Sequence replacements in a nanobody designed against a bacterial 8-oxo-dGTP diphosphatase

The starting design is a 121-residue nanobody (VHH) modelled against strands, loops and a short helical stretch of a bacterial 8-oxo-dGTP diphosphatase.

Target sequence: MKKTVQVVGAVIENEHGEILCALRSNAMSLPNLWEFPGGKIEDGEKPEETLCREIHEELGCDIEVAQMVEDTTYDYGNIIVNLRTYLAKIVRGEPDAAEHAALVWIPRVSLKSLIWAPADIPAVEILSAERTETA

Starting binder sequence: QVQLVETGGGSVQAGDSLTLSCAASERIFSHFIMGWYRQVPGKEREPVAALLVSADVTNYADSVEGRFTISRDNAKNTMYLRMSSLKPEDTAVYYCAAIGSYPTLGGFTYWGQGTQVTVSS

Predicted complex (target, then binder):
Amino acid sequence: MKKTVQVVGAVIENEHGEILCALRSNAMSLPNLWEFPGGKIEDGEKPEETLCREIHEELGCDIEVAQMVEDTTYDYGNIIVNLRTYLAKIVRGEPDAAEHAALVWIPRVSLKSLIWAPADIPAVEILSAERTETA
Amino acid sequence: QVQLVETGGGSVQAGDSLTLSCAASERIFSHFIMGWYRQVPGKEREPVAALLVSADVTNYADSVEGRFTISRDNAKNTMYLRMSSLKPEDTAVYYCAAIGSYPTLGGFTYWGQGTQVTVSS
Repeated sequence: MKKTVQVVGAVIENEHGEILCALRSNAMSLPNLWEFPGGKIEDGEKPEETLCREIHEELGCDIEVAQMVEDTTYDYGNIIVNLRTYLAKIVRGEPDAAEHAALVWIPRVSLKSLIWAPADIPAVEILSAERTETA
Repeated sequence: QVQLVETGGGSVQAGDSLTLSCAASERIFSHFIMGWYRQVPGKEREPVAALLVSADVTNYADSVEGRFTISRDNAKNTMYLRMSSLKPEDTAVYYCAAIGSYPTLGGFTYWGQGTQVTVSS
């Protein structure tokens, strides 16, 4: 039987309407693919709690979590990932690529130009089709 | 204004190799994600290969991994796509692009005009 992992991802948006994209490192599974940063939900945690904890640990900043973007289930063959993505904003600190190979802010219209981890793609499609807030 | 120009397209047979070039009018490769994209008529443009210049990291679409290699020559301000073991499914118009992010270039994406690659059986 395949293991199913419950994962959350933060769609962090800045003042310019750009989305923070994280590049998975060579040491990670699915290396060199883009993802929304986040992690596995621990027993007893709500998705928002997991996101705040994981983003602080991975990026060194604090976020405020908003509404869900997408709830995706993807079968990687040896494992099934259930990924829920949520909009978020940074409320303290600046993101640091301590665990990822890189962090880049990307306009919504350009998200599909990156090569994403498969579980993240449905959220990317929704975000790239949404109207961007502009000055 | 940044301009990107693709060259090297053409008609080849399955199994052949071809190298595409993307020349930039200005030095842009130090601050961008650069990539190759392709479009088959009636379908959306899809990413093929990308280079994150700042970290010198490459990634590839699943359909081309192991067959295509993206590279760059900063002295010539040029990016390349070496395509080997070409298949008829690789037939498309190939575009290069430079994706900016804040604060560099205000997030603008610059596209080339495209070059046709045709692979026959």

Numbering is sequential along each chain and follows no antibody scheme. In the binder's framework, Tyr37 rests on target Ser113 and hydrogen-bonds to its backbone, Glu44 forms a salt bridge with target Lys112, and Pro47 meets target Ile115. Ile33 of CDR1 lies against target Trp34 and Leu114. In CDR2, Val57 contacts target Leu23 and Asn32, while Asn59 touches target Asn32 and Ile115 and hydrogen-bonds to the backbone of the former. In CDR3, Tyr102 leans on target His16 and bonds through its backbone to target Glu18, Ile99 meets target Ser113, and Thr109 hydrogen-bonds to target Ser110.

All structures, and the effects of all sequence changes, are inferred from computational prediction rather than measured. Each candidate makes replacements in the reference, the best binder so far, which is initially the starting design.

(1) G106L gives a predicted loss. Neither glycine nor leucine holds a steady target contact at this CDR3 position. Elsewhere, binder Ile33 leaves target Trp34, and binder Glu44 comes near the like-charged target Glu125, so the cost may be indirect.

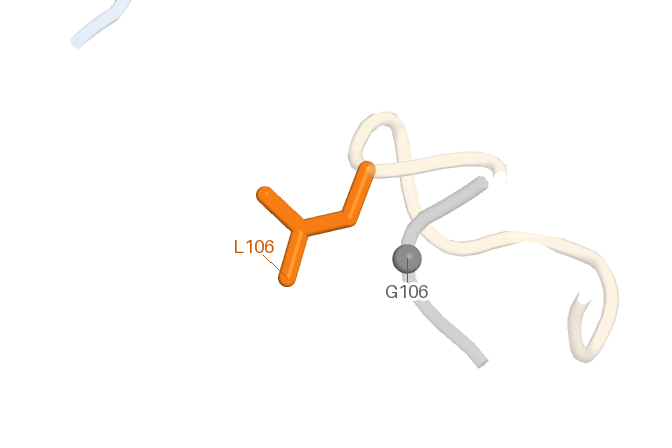
G106L, with the old binder laid onto the new pose; close-ups show old side chains in gray, new ones in orange and target residues in blue, though none is near enough to draw here. Throughout, dashed lines are the polar contacts of just the one model drawn; the discussion ignores those that don't recur across predictions.

(2) V57I outperforms the reference in silico and is carried forward. The slightly larger CDR2 side chain keeps target Leu23 but gives up target Asn32, and binder Tyr102 now also rests against target Glu18. Isoleucine may suit the nonpolar leucine better, although the contacts offer no firm explanation.

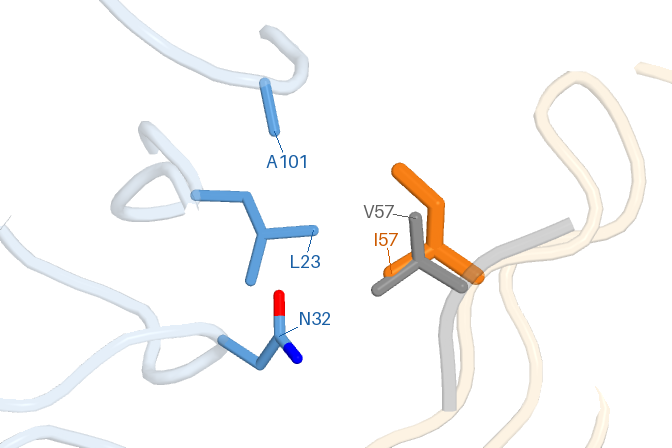
V57I beside target Leu23, Asn32 and Ala101.

(3) G107S+T109F underperforms in silico. In CDR3, Gly107 only grazes target Pro107, whereas serine hydrogen-bonds to the backbone of target Trp105. Binder Phe109 exchanges threonine's hydrogen bond for packing against target Ile106, Pro107 and Ser110. Some contacts form elsewhere, but binder Ile33, Leu52 and Ile99 part from target Leu114, Trp34 and Ser113, respectively, which may outweigh the additions.

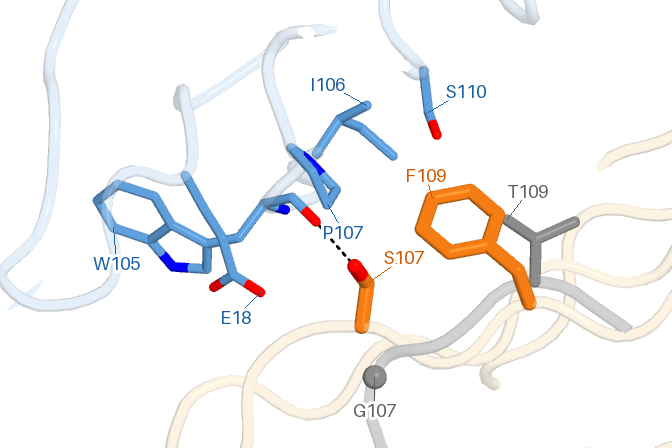
G107S+T109F with target Glu18, Trp105, Ile106, Pro107 and Ser110, the old binder laid onto the new pose.

(4) I33L+G107S brings a large predicted loss. In the reference, binder Ile33 sits against target Leu114 and binder Gly107 skims target Pro107. The candidate cannot be placed on the target with confidence, so its contacts are unknown and neither replacement can be singled out.

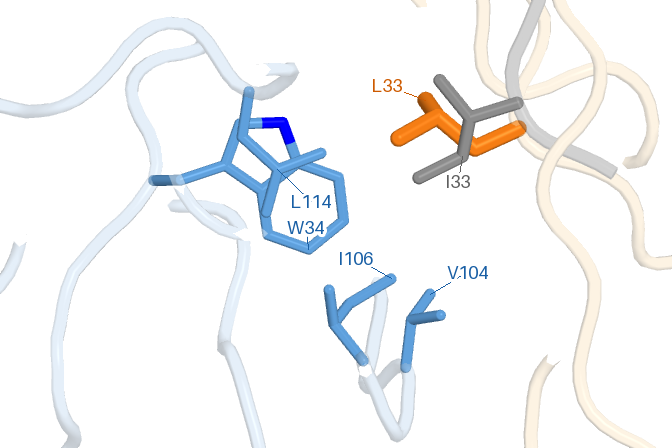
I33L among target Trp34, Val104, Ile106 and Leu114.

(5) For I57F+T109Q, the result is a predicted loss. Binder Phe57 retains target Leu23 and reaches target Ala101. Binder Gln109 hydrogen-bonds to target Ser110 as threonine does, packs against it, and adds a bond to the backbone of target Val109. These local additions coincide with the separation of binder Leu52 from target Trp34, a possible source of the cost.

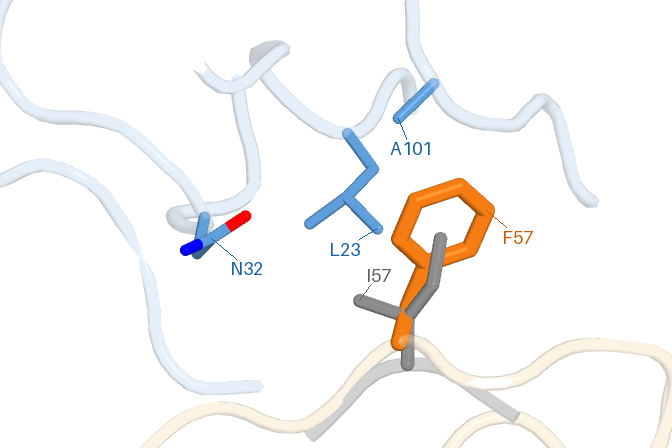
I57F beside target Leu23, Asn32 and Ala101.

(6) N59D+S101D underperforms by a wide margin in silico. Binder Asn59 ordinarily bonds to the backbone of target Asn32, and Ser101 in CDR3 brushes target Glu18, Val104, Trp105 and Ile106. No reliable pose emerges for the candidate. Added negative charge near a glutamate and several nonpolar side chains is a plausible, unconfirmed cause.

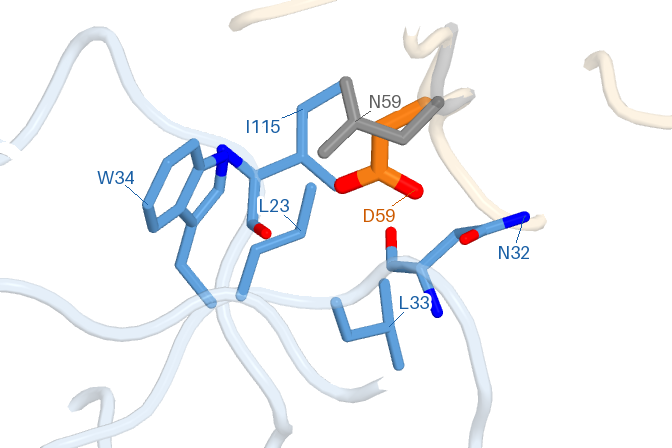
N59D, laid onto the earlier pose, with target Leu23, Asn32, Leu33, Trp34 and Ile115.

(7) I33L+A55P produces a large predicted loss. Binder Ile33 contacts target Leu114 in the reference, while Ala55 in CDR2 has no steady partner, and the candidate's placement is too uncertain to interpret. Leucine moves a side-chain branch and proline restricts the backbone, and either could disturb the fit.

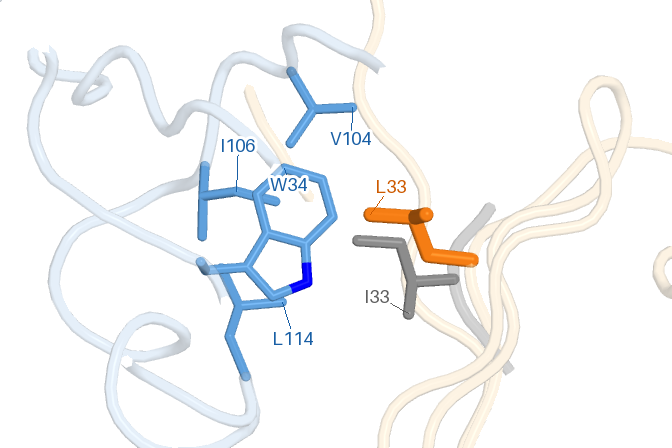
I33L, laid onto the earlier pose, with target Trp34, Val104, Ile106 and Leu114.

(8) With A50R+Y102G, the predicted loss is large. A long, charged side chain replaces Ala50 of CDR2, which lightly touches target Ile115, and glycine removes the CDR3 ring that lies against target His16 and Glu18. Crowding or lost packing could be responsible, but there is no dependable pose to examine.

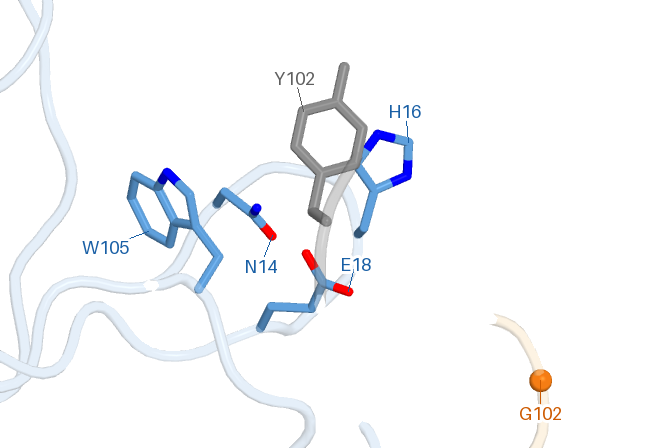
Y102G, laid onto the earlier pose, with target Asn14, His16, Glu18 and Trp105.

(9) T104G+T109F yields a predicted gain, and both replacements join V57I in the reference. Binder Thr104 has no steady contact, but glycine there hydrogen-bonds through its backbone to target Glu18. Binder Phe109 loses threonine's bond to target Ser110 and only grazes it. Meanwhile, binder Ser101 settles on target Val104 and forms a backbone-to-backbone hydrogen bond with target Trp105, which binder Pro103 also contacts. Binder Ile33, Ile99 and Tyr102 release target Leu114, Ser113 and His16, respectively. Glycine may let CDR3 bend against the target strand, though neither replacement is tested alone.

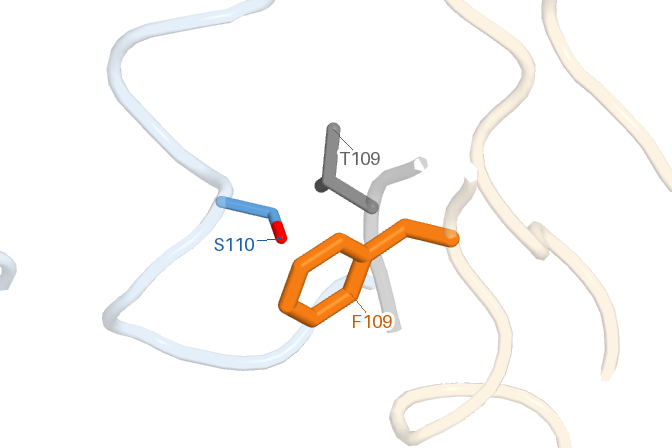
T109F beside target Ser110.

(10) L105G strongly underperforms the new reference in silico. Binder Leu105 hydrogen-bonds through its backbone to target Glu18, whereas glycine holds no steady contact. The backbone pairing of binder Ser101 with target Trp105 also disappears, although binder Phe109 gains target Ser113. The leucine side chain may therefore help to shape the loop.

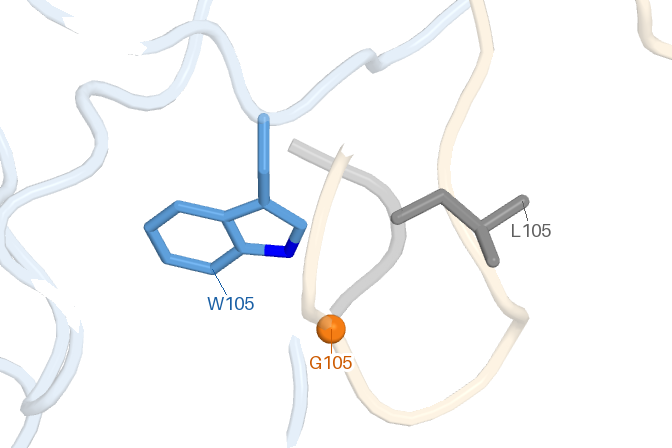
L105G near target Trp105, the old binder laid onto the new pose.

(11) G107S alone causes a large predicted loss. Where glycine has no steady partner, serine bonds to target Glu18 through both backbone and side chain and touches target Pro107. However, binder Ser101 and Pro103 lose their hold on target Val104 and Trp105. The new polar contacts appear to be a poor exchange for that seat on the strand.

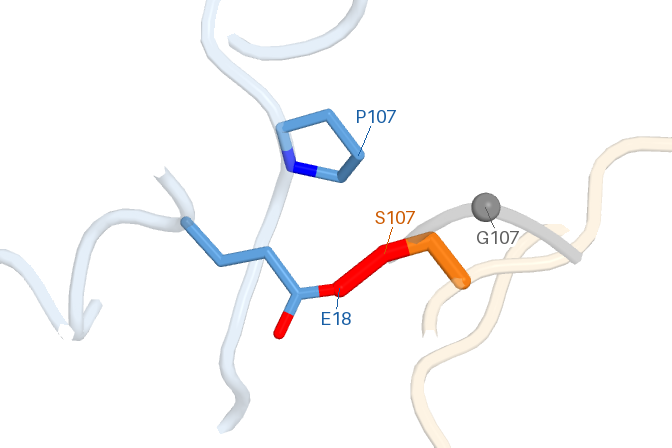
G107S with target Glu18 and Pro107, the old binder laid onto the new pose.

(12) I33L+G107S, now made in the current reference, underperforms heavily in silico. Binder Ile33 lies against target Val104, but leucine merely skims target Leu114. Binder Ser107 gains a bond to the backbone of target Trp105, and binder Phe109 meets target Ser110 and Ser113. Those additions seem not to compensate as binder Ser101 loses both strand contacts and binder Leu52 leaves target Trp34.

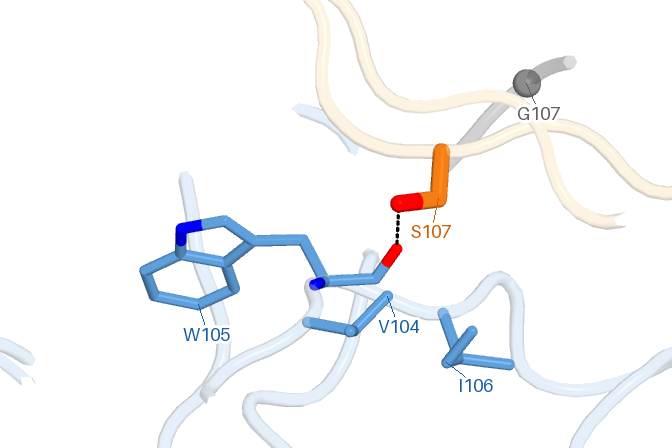
G107S with target Val104, Trp105 and Ile106, the old binder laid onto the new pose.

(13) L105G+G107S gives a predicted loss, though a milder one than either replacement alone. Binder position 105 trades its bond to target Glu18 for glancing contacts, while binder Ser107 takes up bonds to that glutamate. Binder Ser101 and Pro103 disengage from target Trp105. Binder Leu52 moves from target Trp34 to target Leu23 and Ala102, and binder Ile33 picks up the tryptophan. This repacking might soften the loss.

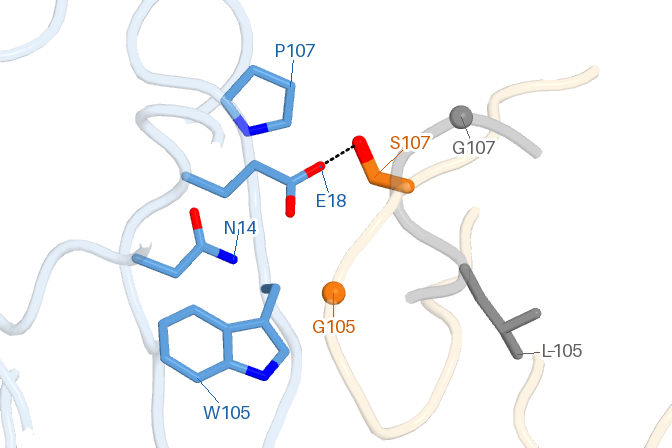
L105G+G107S with target Asn14, Glu18, Trp105 and Pro107, the old binder laid onto the new pose.

(14) S101M+G106R leads to a large predicted loss. Binder Met101 keeps target Val104 but lacks serine's backbone bond to target Trp105. Binder Arg106 replaces glycine's backbone bond to target Glu18 with a salt bridge and lies against target His16 and Trp105. The pose shifts, and binder Pro103 and Gly104 lose their partners, suggesting that complementary charge cannot make up for a displaced loop.

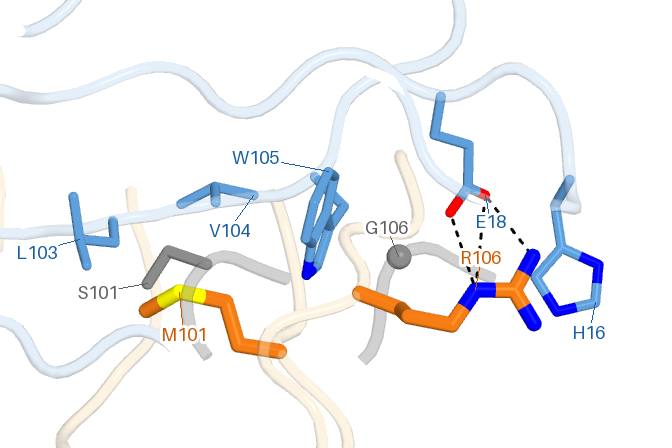
S101M+G106R with target His16, Glu18, Leu103, Val104 and Trp105, the old binder laid onto the new pose.

(15) G106L underperforms this reference sharply in silico. Unlike in the starting design, binder Gly106 now bonds through its backbone to target Glu18, and leucine substitutes simple packing against that charged residue. The forfeited bond may explain why the loss is larger than for candidate 1.

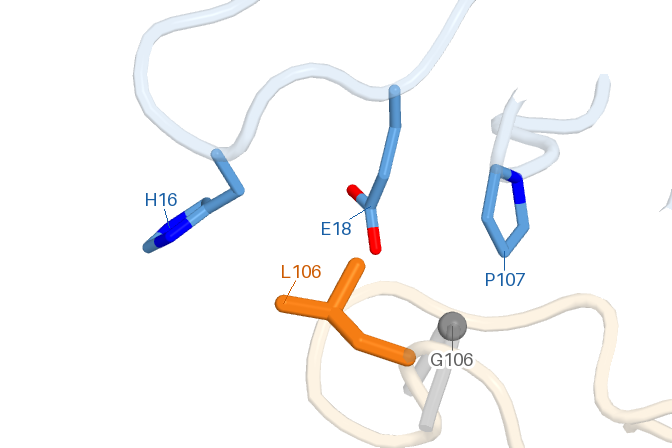
G106L beside target His16, Glu18 and Pro107.

(16) A55P by itself results in a large predicted loss. Neither alanine nor proline steadily touches the target, so the contacts do not explain it. Proline may distort the CDR2 turn between binder Leu52 and Ile57.

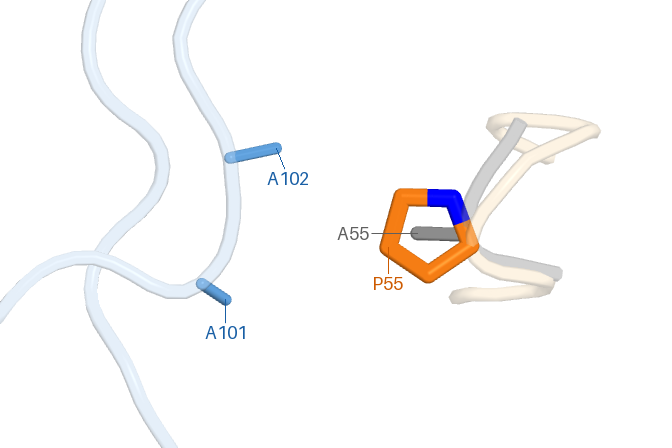
A55P near target Ala101 and Ala102.

(17) L52V registers a large predicted loss. Valine preserves the CDR2 contact with target Trp34 and adds target Leu23, and binder Ile57 and Phe109 also gain packing. Yet the backbone bonds from binder Ser101 to target Trp105 and from binder Gly106 to target Glu18 both vanish. The shorter side chain may reseat the binder at the expense of CDR3.

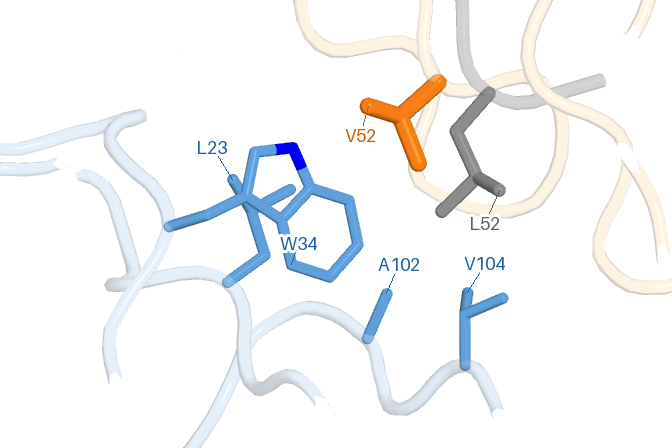
L52V among target Leu23, Trp34, Ala102 and Val104.

(18) S54R underperforms in silico. Serine at this CDR2 position has no steady contact, while arginine hydrogen-bonds to the backbone of target Leu103. No other contact changes, leaving the loss unexplained.

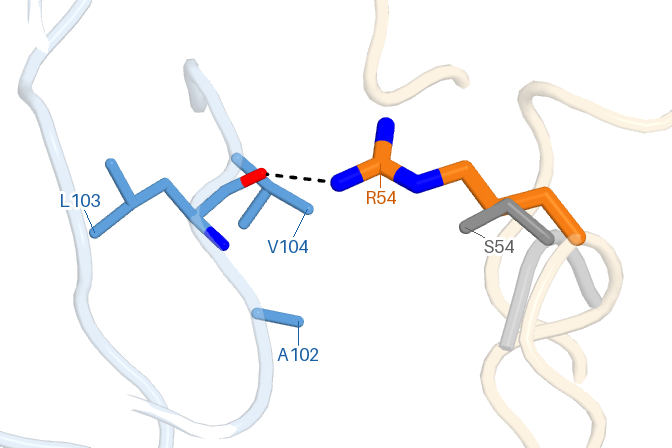
S54R beside target Ala102, Leu103 and Val104.

The best design overall is candidate 9, which carries V57I+T104G+T109F. It shows a large predicted gain over the starting design, and its interface is modelled with confidence.

Final binder sequence: QVQLVETGGGSVQAGDSLTLSCAASERIFSHFIMGWYRQVPGKEREPVAALLVSADITNYADSVEGRFTISRDNAKNTMYLRMSSLKPEDTAVYYCAAIGSYPGLGGFFYWGQGTQVTVSS

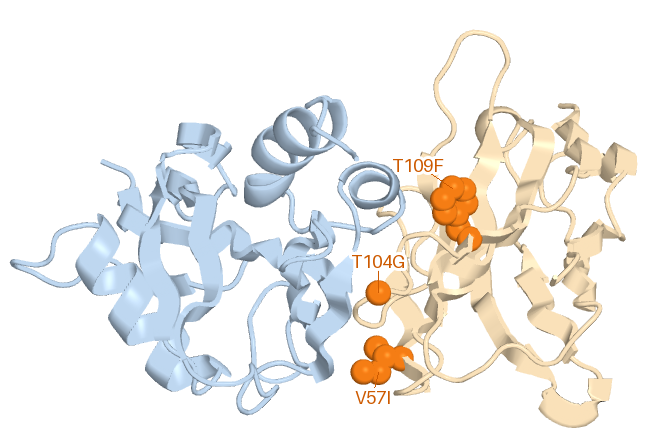
The whole final complex, with the target in pale blue, the binder in pale orange and side chains that differ from the start as orange spheres.

Against this target, the predictions favor a CDR3 that engages largely through its backbone. Binder Ser101 pairs with target Trp105 and rests on target Val104, binder Pro103 lies against the same tryptophan, and binder Gly104, Leu105 and Gly106 all hydrogen-bond to target Glu18. The favored loop has serine at 101, leucine at 105 and glycine at 104, 106 and 107. Binder Phe109 accompanies this arrangement, but it makes little contact and its own contribution is unresolved.

Around that loop, the predictions favor aliphatic side chains of particular shapes: binder Ile33 on target Val104, binder Leu52 on target Trp34, and binder Ile57 on target Leu23 and Ala101. The neutral amide of binder Asn59 bonds to the backbone of target Asn32. Framework Tyr37, Glu44 and Pro47 supply aromatic, acidic and nonpolar partners for target Ser113, Lys112 and Ile115, respectively, although no candidate tests them.

The predictions disfavor leucine at binder position 106, serine at 107, glycine at 105, valine at 52, arginine at 54 and proline at 55. Leucine at 33, aspartates at 59 and 101, and the other replacements tried only in losing pairs are suspect but cannot be judged individually. Added contacts, even a salt bridge, accompany a predicted loss whenever the backbone pairing with target Trp105 is given up.